Scientist: The surface our nanobody covers is mostly helical, with hydrophobic side chains among polar ones and a few loop residues. It belongs to a contact-dependent growth inhibition system immunity protein from Brenneria.

The target sequence is: MFSRLIPLWAKSNKQKYSSVKTLIGVFFGPDYDIFGQDINEIMINYTSTVNDASRAILRDQLNALLDIQDDAELDSIMSELAENQFRPEPWGETWRSYLSKIKNYLV

The starting nanobody is: QVQLQESGGGLVQAGGSLRLSCAASGNSDDFFFLGWYRQAPGKEREFVAAINVTGKEFYADSVKGRFTISRDNAKNTVYLQMNSLKPEDTAVYYCASLGRLYWGQGTQVTVSS

Structure prediction before any mutation:
């Protein structure tokens, strides 16, 4: 049915994943310790401040990122979204494990 | 695109007050947190205060009790009321949309002793 349609993902990565970009840039940015000392504390703070609709949008974007099977492709996209200001490795994570952890807070 | 328009900076005597404003326009997702940073000469930019869309406020320890951040969501505008100003508050103050790392051009605050 849709094989001849131009995919909606033709948007830029920053547009397509804007809520993920916001999460990383705000809550995991240089001032992350305002929100918590680890991913758990930071995500509890995040979820206490947003409504269900905002959480659902973020969850959908996380699902789309986690559906990317090629880790090199995921790394490229996530590096673009993070604007080289955040890496998961100092937190003991990969991009995939980090995104999976974040998603678990958005039930 | 996101645009941040700052106003309210200036020269004030120690013990005085200033009120900074930052009007933001653009995608509302970009304005989840709006806030203020400052940079004194020769120092790194430091966090001052931020407020999210639900009104939750955050402050650096150095300004707690003296500065108050507030937000008008209908106008996408944040305000920083700065009271009991000290010479060490002298800096360029930047409004920021922390979700997209957008920065205003900065407004100078100078507190004379």
């Amino acid at each position: 049915m849709f094989s001849r349609l131009i995919p909606l993902w033709a948007k830029s990565n920053k547009q397509k994943y804007s809520s993920v970009k916001t999460l990383i840039g705000v809550f995991f940015g240089p001032d992350y310790d305002i929100f918590g000392q680890d991913i758990n504390e930071i995500m509890i703070n995040y979820t206490s401040t947003v409504n269900d609709a905002s959480r659902a949008i973020l969850r959908d974007q996380l699902n789309a990122l986690l559906d990317i099977q090629d880790d090199a492709e995921l790394d490229s996209i996530m590096s673009e979204l993070a604007e080289n200001q955040f890496r998961p490795e100092p937190w003991g994570e990969t991009w995939r494990s980090y995104l999976s952890k974040i998603k678990n807070y958005l039930v | 695109q996101v645009q941040l328009q700052e106003s309210g900076g200036g020269l004030v005597q120690a013990g005085g007050s200033l009120r900074l404003s930052c009007a933001a326009s653009g995608n509302s997702d970009d304005f989840f947190f709006l806030g203020w940073y400052r940079q004194a000469p020769g120092k790194e930019r430091e966090f001052v205060a931020a407020i999210n869309v639900t009104g939750k406020e955050f402050y650096a320890d150095s300004v707690k009790g003296r500065f108050t951040i507030s937000r008008d969501n209908a106008k996408n505008t944040v305000y920083l009321q700065m009271n009991s100003l000290k010479p060490e508050d002298t800096a360029v103050y930047y409004c920021a949309s922390l979700g997209r790392l957008y920065w205003g051009q900065g407004t100078q605050v100078t507190v004379s002793s």

How do they meet, numbering each chain sequentially?

Colleague: All structures and outcomes here are computed, with no binder made or measured. In the binder's CDR1, F32 lies against target F27, T49 and V50, and F33 against target V26, F27 and F35. CDR2 reaches target I34, F35, N45 and T49, and CDR3 meets target V26. From the framework, Y37 hydrogen-bonds to target D31 and F47 rests on target I34.

Scientist: What does L101->K do in CDR3?

Colleague: It is predicted to be beneficial, and this mutant becomes the working design. The leucine only grazes target E83, while the lysine sits near target K21, another positive charge. Those contacts do not explain the gain.

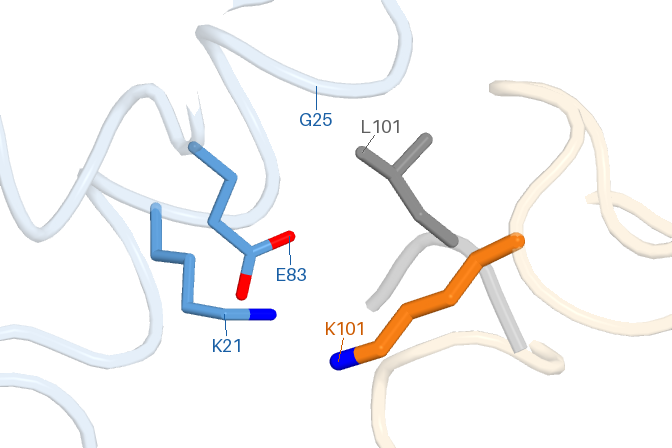
L101->K beside target K21, G25 and E83, with the old side chain gray, the new one orange and target residues blue. Only one of the repeated predictions is pictured each time, with dashes for its possible hydrogen bonds; the description keeps to bonds found in a majority of the models.

Scientist: And R100->H, next door?

Colleague: Computed binding goes down, so R100 stays. Both side chains lie against target P30, but arginine's salt bridge to target D31 becomes a hydrogen bond. A mostly uncharged histidine probably offers that carboxylate less attraction.

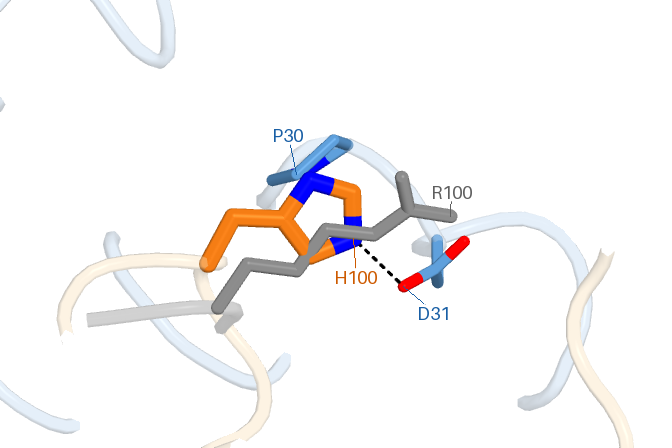
R100->H with target P30 and D31.

Scientist: What about D29->E and F33->Y in CDR1, with T54->N in CDR2?

Colleague: The set is predicted to be neutral and is not kept. Binder position 29 loses faint contact with target S18 and T22. Y33 retains target V26 and F27, loses F35, and hydrogen-bonds to target T49, whose backbone also bonds to binder N54. Binder K56 loses its hydrogen bond to target S48, so gains and losses may cancel.

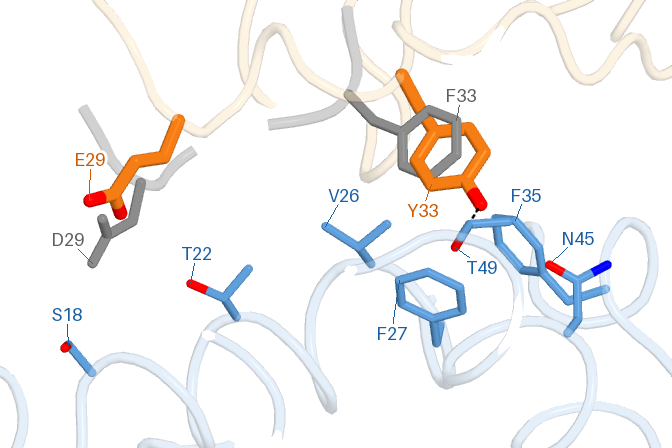
F33->Y and D29->E with target S18, T22, V26, F27, F35 and T49.

Scientist: What does T54->N do alone?

Colleague: Computed binding is about level, and the working design stands. Threonine brushes target T49, and asparagine merely extends that light touch to V50 and N51. Binder K56 trades its bond to target S48 for packing against T49, which binder F32 leaves.

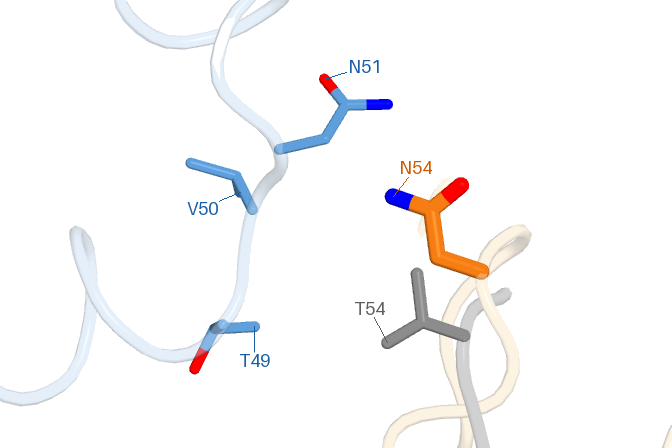
T54->N with target T49, V50 and N51.

Scientist: Suppose N52->A in CDR2 comes together with T54->N and R100->H.

Colleague: Computed binding goes up, and all three are carried forward. A52 gives up a hydrogen bond to the backbone of target T49 but stays against that residue, while N54 now bonds to the backbone of target S48 and T49. H100 contacts target P30 and D31, again with a hydrogen bond replacing the salt bridge. Binder K56 and F58 also settle against target T49. The small alanine may let CDR2 fit better, but it never appears alone, so the credit belongs to the combination.

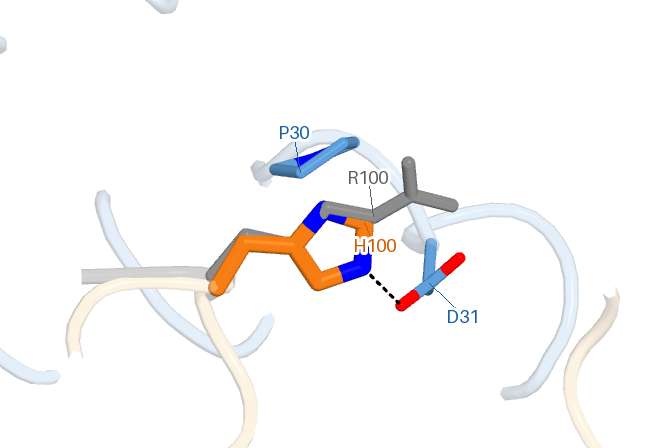
R100->H, as part of the triple mutant, with target P30 and D31.

Scientist: How does F32->R fare in CDR1?

Colleague: It is predicted to be strongly deleterious and is dropped. The phenylalanine covers target F27, T49 and V50, whereas the mutant has no reliable placement on the target. A charged group plausibly suits that largely nonpolar patch poorly.

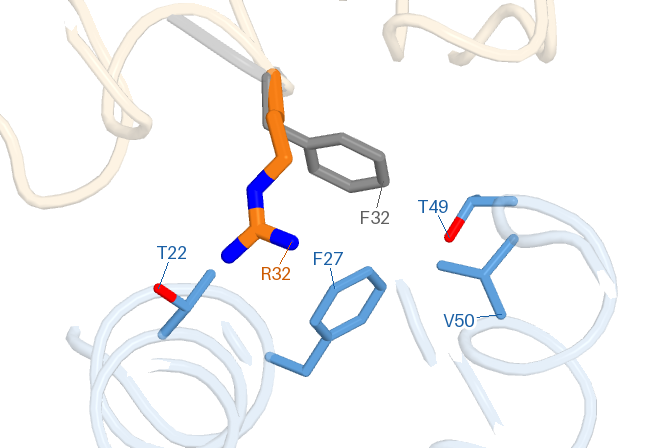
F32->R laid onto the earlier design's pose, with target T22, F27, T49 and V50.

Scientist: Take one replacement in each CDR: F33->D, K56->R and L98->V.

Colleague: Computed binding goes down sharply, and none is kept. In the working design, F33 lies on target V26, F27, F35 and T49, K56 rests on target S48 and T49, and L98 skims target V26 and F35. The mutant's position is too uncertain to assign new contacts. Putting a carboxylate on the hydrophobic patch is a likely cause, though it is not isolated.

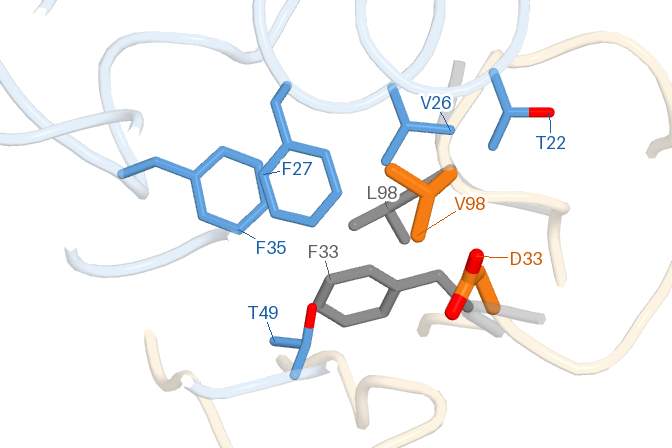
F33->D and L98->V laid onto the earlier design's pose, with target V26, F27, F35 and T49.

Scientist: What about L98->M by itself?

Colleague: This replacement is predicted to be beneficial and enters the working design. Methionine keeps the light CDR3 contacts with target V26 and F35 and also just reaches D31 and I34. Its longer, flexible chain may follow the surface better. Meanwhile binder F32 exchanges target T49 and V50 for V26, and binder N54 loses its bond to target T49, so the effect may not be purely local.

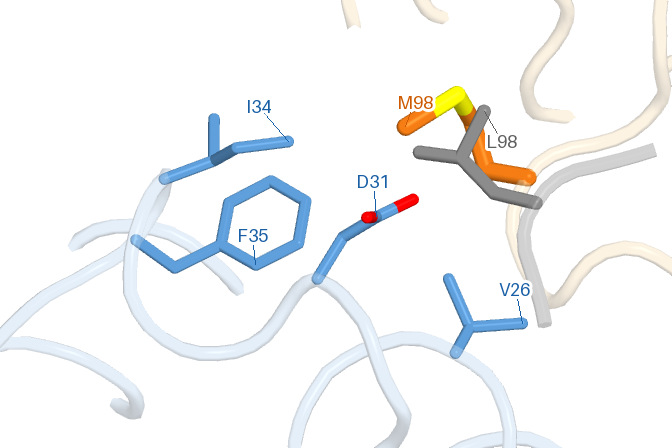
L98->M with target V26, D31, I34 and F35.

Scientist: And F32->I, F33->R and N54->G together?

Colleague: They are predicted to be severely deleterious, so the working design is unchanged. They remove both rings lying on target V26 and F27, along with the asparagine that bonds to the backbone of target S48. No dependable binding arrangement emerges. Charge at binder position 33 is again a suspect, but any of the three could contribute.

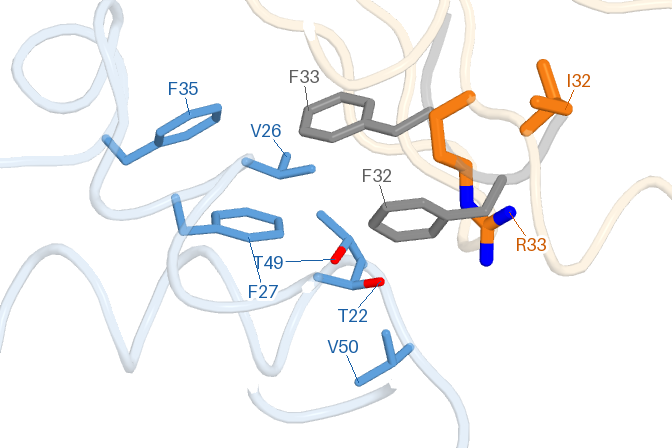
F33->R and F32->I laid onto the earlier design's pose, with target T22, V26, F27 and F35.

Scientist: What happens with G99->Y in CDR3?

Colleague: Computed binding goes down a long way, and glycine stays. It only grazes target G25 and V26, whereas tyrosine contacts target T22, F27, T49 and V50 and hydrogen-bonds to T49. But the binder shifts, pulling its F32 off target V26 and F27 and its F33 off V26. The large ring seems to win its contacts by disrupting the existing fit.

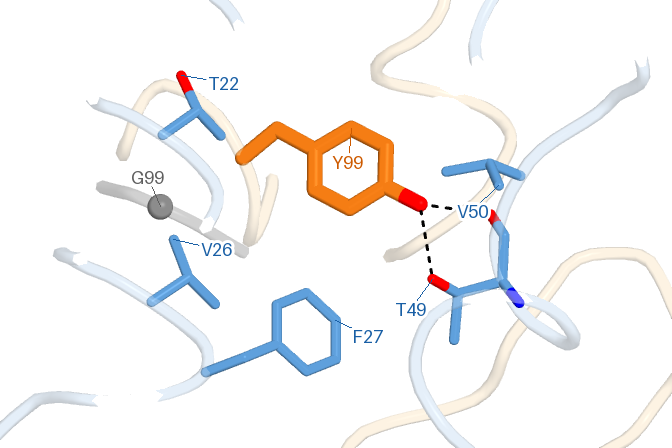
G99->Y with the old binder laid onto the new pose, showing target T22, V26, F27, T49 and V50.

Scientist: How about F33->L with A52->S, N54->S and K56->Y?

Colleague: That mutant is predicted to be strongly deleterious and is set aside. L33 holds target V26 and F35 but loses F27. In CDR2, S52 scarcely reaches target T49, S54 bonds to the target backbone at T49 instead of S48, and Y56 covers the same residues as lysine. Either the lost ring at position 33 or a looser CDR2 could be responsible.

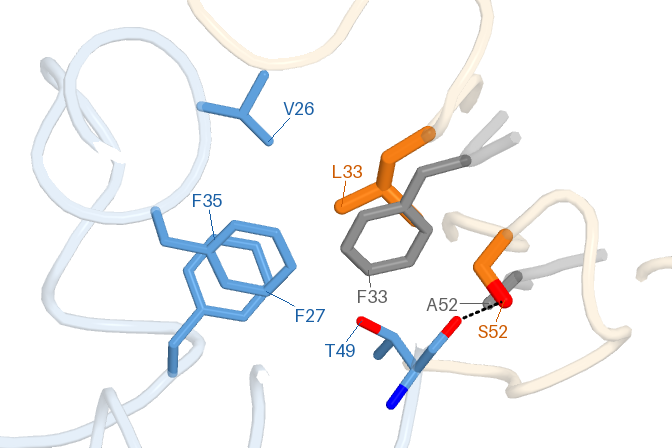
F33->L and A52->S with target V26, F27, F35 and T49.

Scientist: And if F33->L comes with K56->N and F58->Q?

Colleague: Again computed binding goes down steeply, and nothing is retained. L33 once more misses target F27. N56 bonds to the backbone of target S48 and Q58 to target N45, but their predecessors' packing disappears, including the ring's contact with target I34, F35, N45 and T49. Binder A52 and N54 also loosen from target T49. The new hydrogen bonds apparently cannot repay so much lost packing.

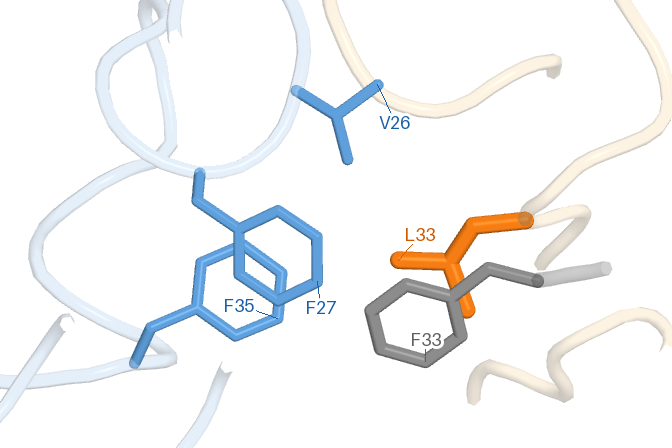
F33->L with target V26, F27 and F35.

Scientist: What does D29->E do on its own?

Colleague: It is predicted to be neutral, and D29 remains. Neither acid makes lasting contact with the target, so the extra length presumably has nothing to act on.

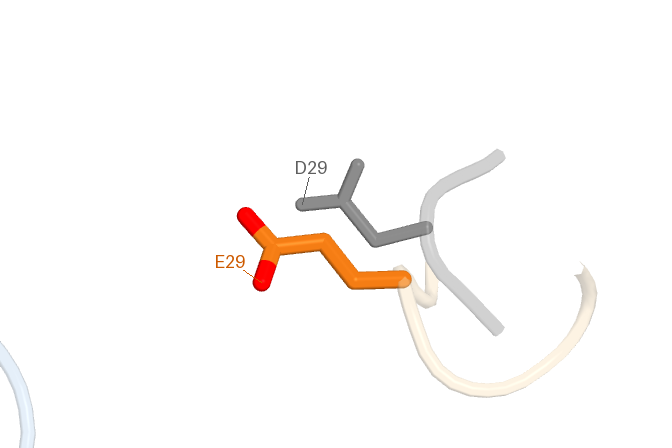
D29->E, with no target residue close enough to be drawn.

Scientist: Consider F31->I, F33->Y, V53->T and G99->D, spread over the three CDRs.

Colleague: Up goes computed binding, and this becomes the working design. Binder positions 31 and 53 have no stable target contact before or after. Y33 keeps target V26 and F27, exchanges F35 for T22 and T49, and hydrogen-bonds to T49. D99 settles against target G25. Elsewhere, binder M98 closes on target V26 and binder K101 forms a salt bridge with target E83, while binder F32 leaves target V26 and F27. Tyrosine seems suited to a hydrophobic patch with a polar rim, but it also appears in an earlier neutral mutant, and no single replacement can claim this gain.

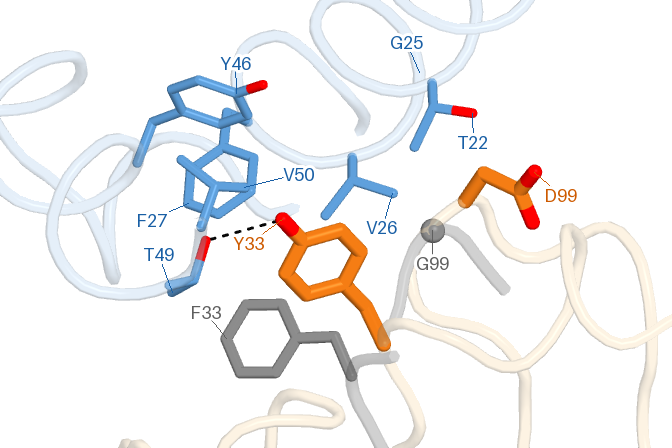
F33->Y and G99->D with target T22, G25, V26, F27 and T49.

Scientist: What does F32->L do in this background?

Colleague: Computed binding hardly moves, so F32 is retained. Neither side chain holds a steady contact with the target now, which probably explains the tolerance. The earlier arginine differs both in carrying a charge and in replacing a ring that touches the target.

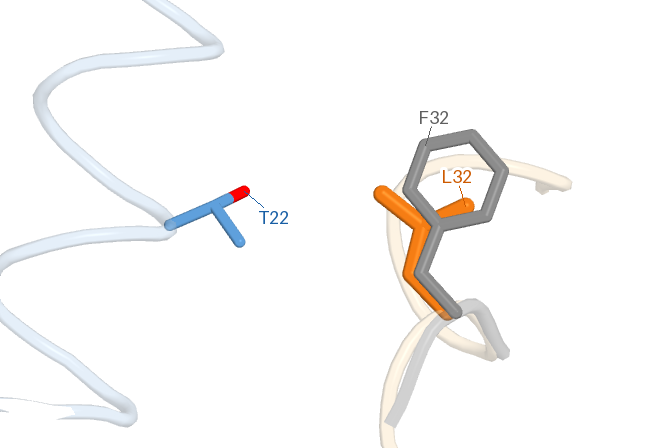
F32->L with target T22.

Scientist: And Y33->I, M98->Q and D99->Q?

Colleague: The trio is predicted to be highly deleterious and is discarded. The glutamines still meet target V26 and G25, but I33 contacts only target F35, giving up all the tyrosine's partners and its hydrogen bond. The binder moves, and its K101 parts from target E83 and K21. Loss of the ring is a plausible cause, though the glutamines may share the blame.

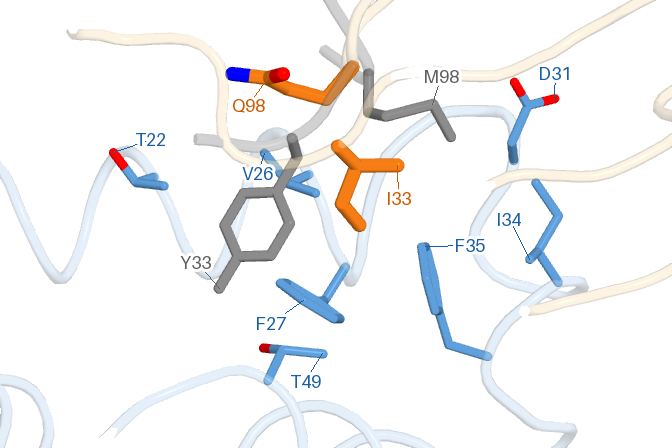
Y33->I and M98->Q with target T22, V26, F27, F35 and T49.

Scientist: What about E57->T in CDR2?

Colleague: It is predicted to be neutral and is not adopted. Although its neighbours in the binder touch the target, neither glutamate nor threonine here does so consistently.

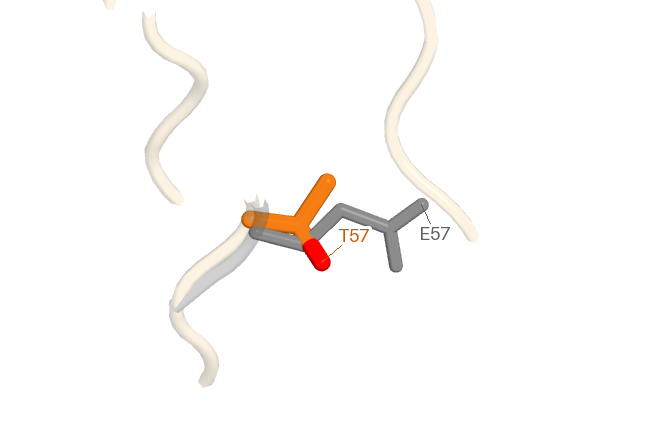
E57->T, with no target residue near enough to be drawn.

Scientist: Which design comes out best overall?

Colleague: The one carrying F31->I, F33->Y, N52->A, V53->T, T54->N, L98->M, G99->D, R100->H and L101->K. Its predicted binding is far better than the starting nanobody's, and its interface is modelled with confidence.

Its sequence is: QVQLQESGGGLVQAGGSLRLSCAASGNSDDIFYLGWYRQAPGKEREFVAAIATNGKEFYADSVKGRFTISRDNAKNTVYLQMNSLKPEDTAVYYCASMDHKYWGQGTQVTVSS

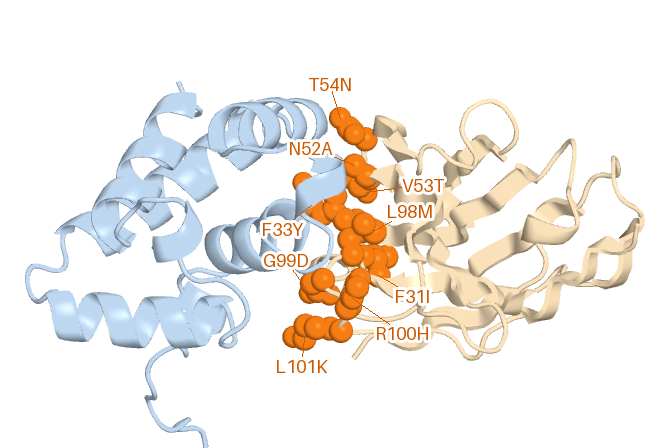
The whole final complex, with the target pale blue, the binder pale orange and side chains that differ from the start as orange spheres.

Scientist: So what does this target want from a binder?

Colleague: The predictions favor an aromatic ring at binder position 33 over target V26 and F27, with tyrosine also bonding to T49. Around target S48 and T49, they favor a CDR2 combining a small A52, a backbone-bonding N54, and K56 and F58 for packing. In CDR3 they favor flexible, nonpolar M98 on target V26, accompanied by D99 on target G25, H100 at target P30 and D31, and K101 paired with target E83. The histidine is favored only as part of a combination. Framework Y37 and F47 meet target D31 and I34, though neither is varied.

Binder positions 29 and 57 appear to offer little. The predictions argue against arginine at 32 and bulky tyrosine at 99 and, less directly because those replacements come in groups, against charged or aliphatic residues at 33 and trading CDR2 packing for hydrogen bonds.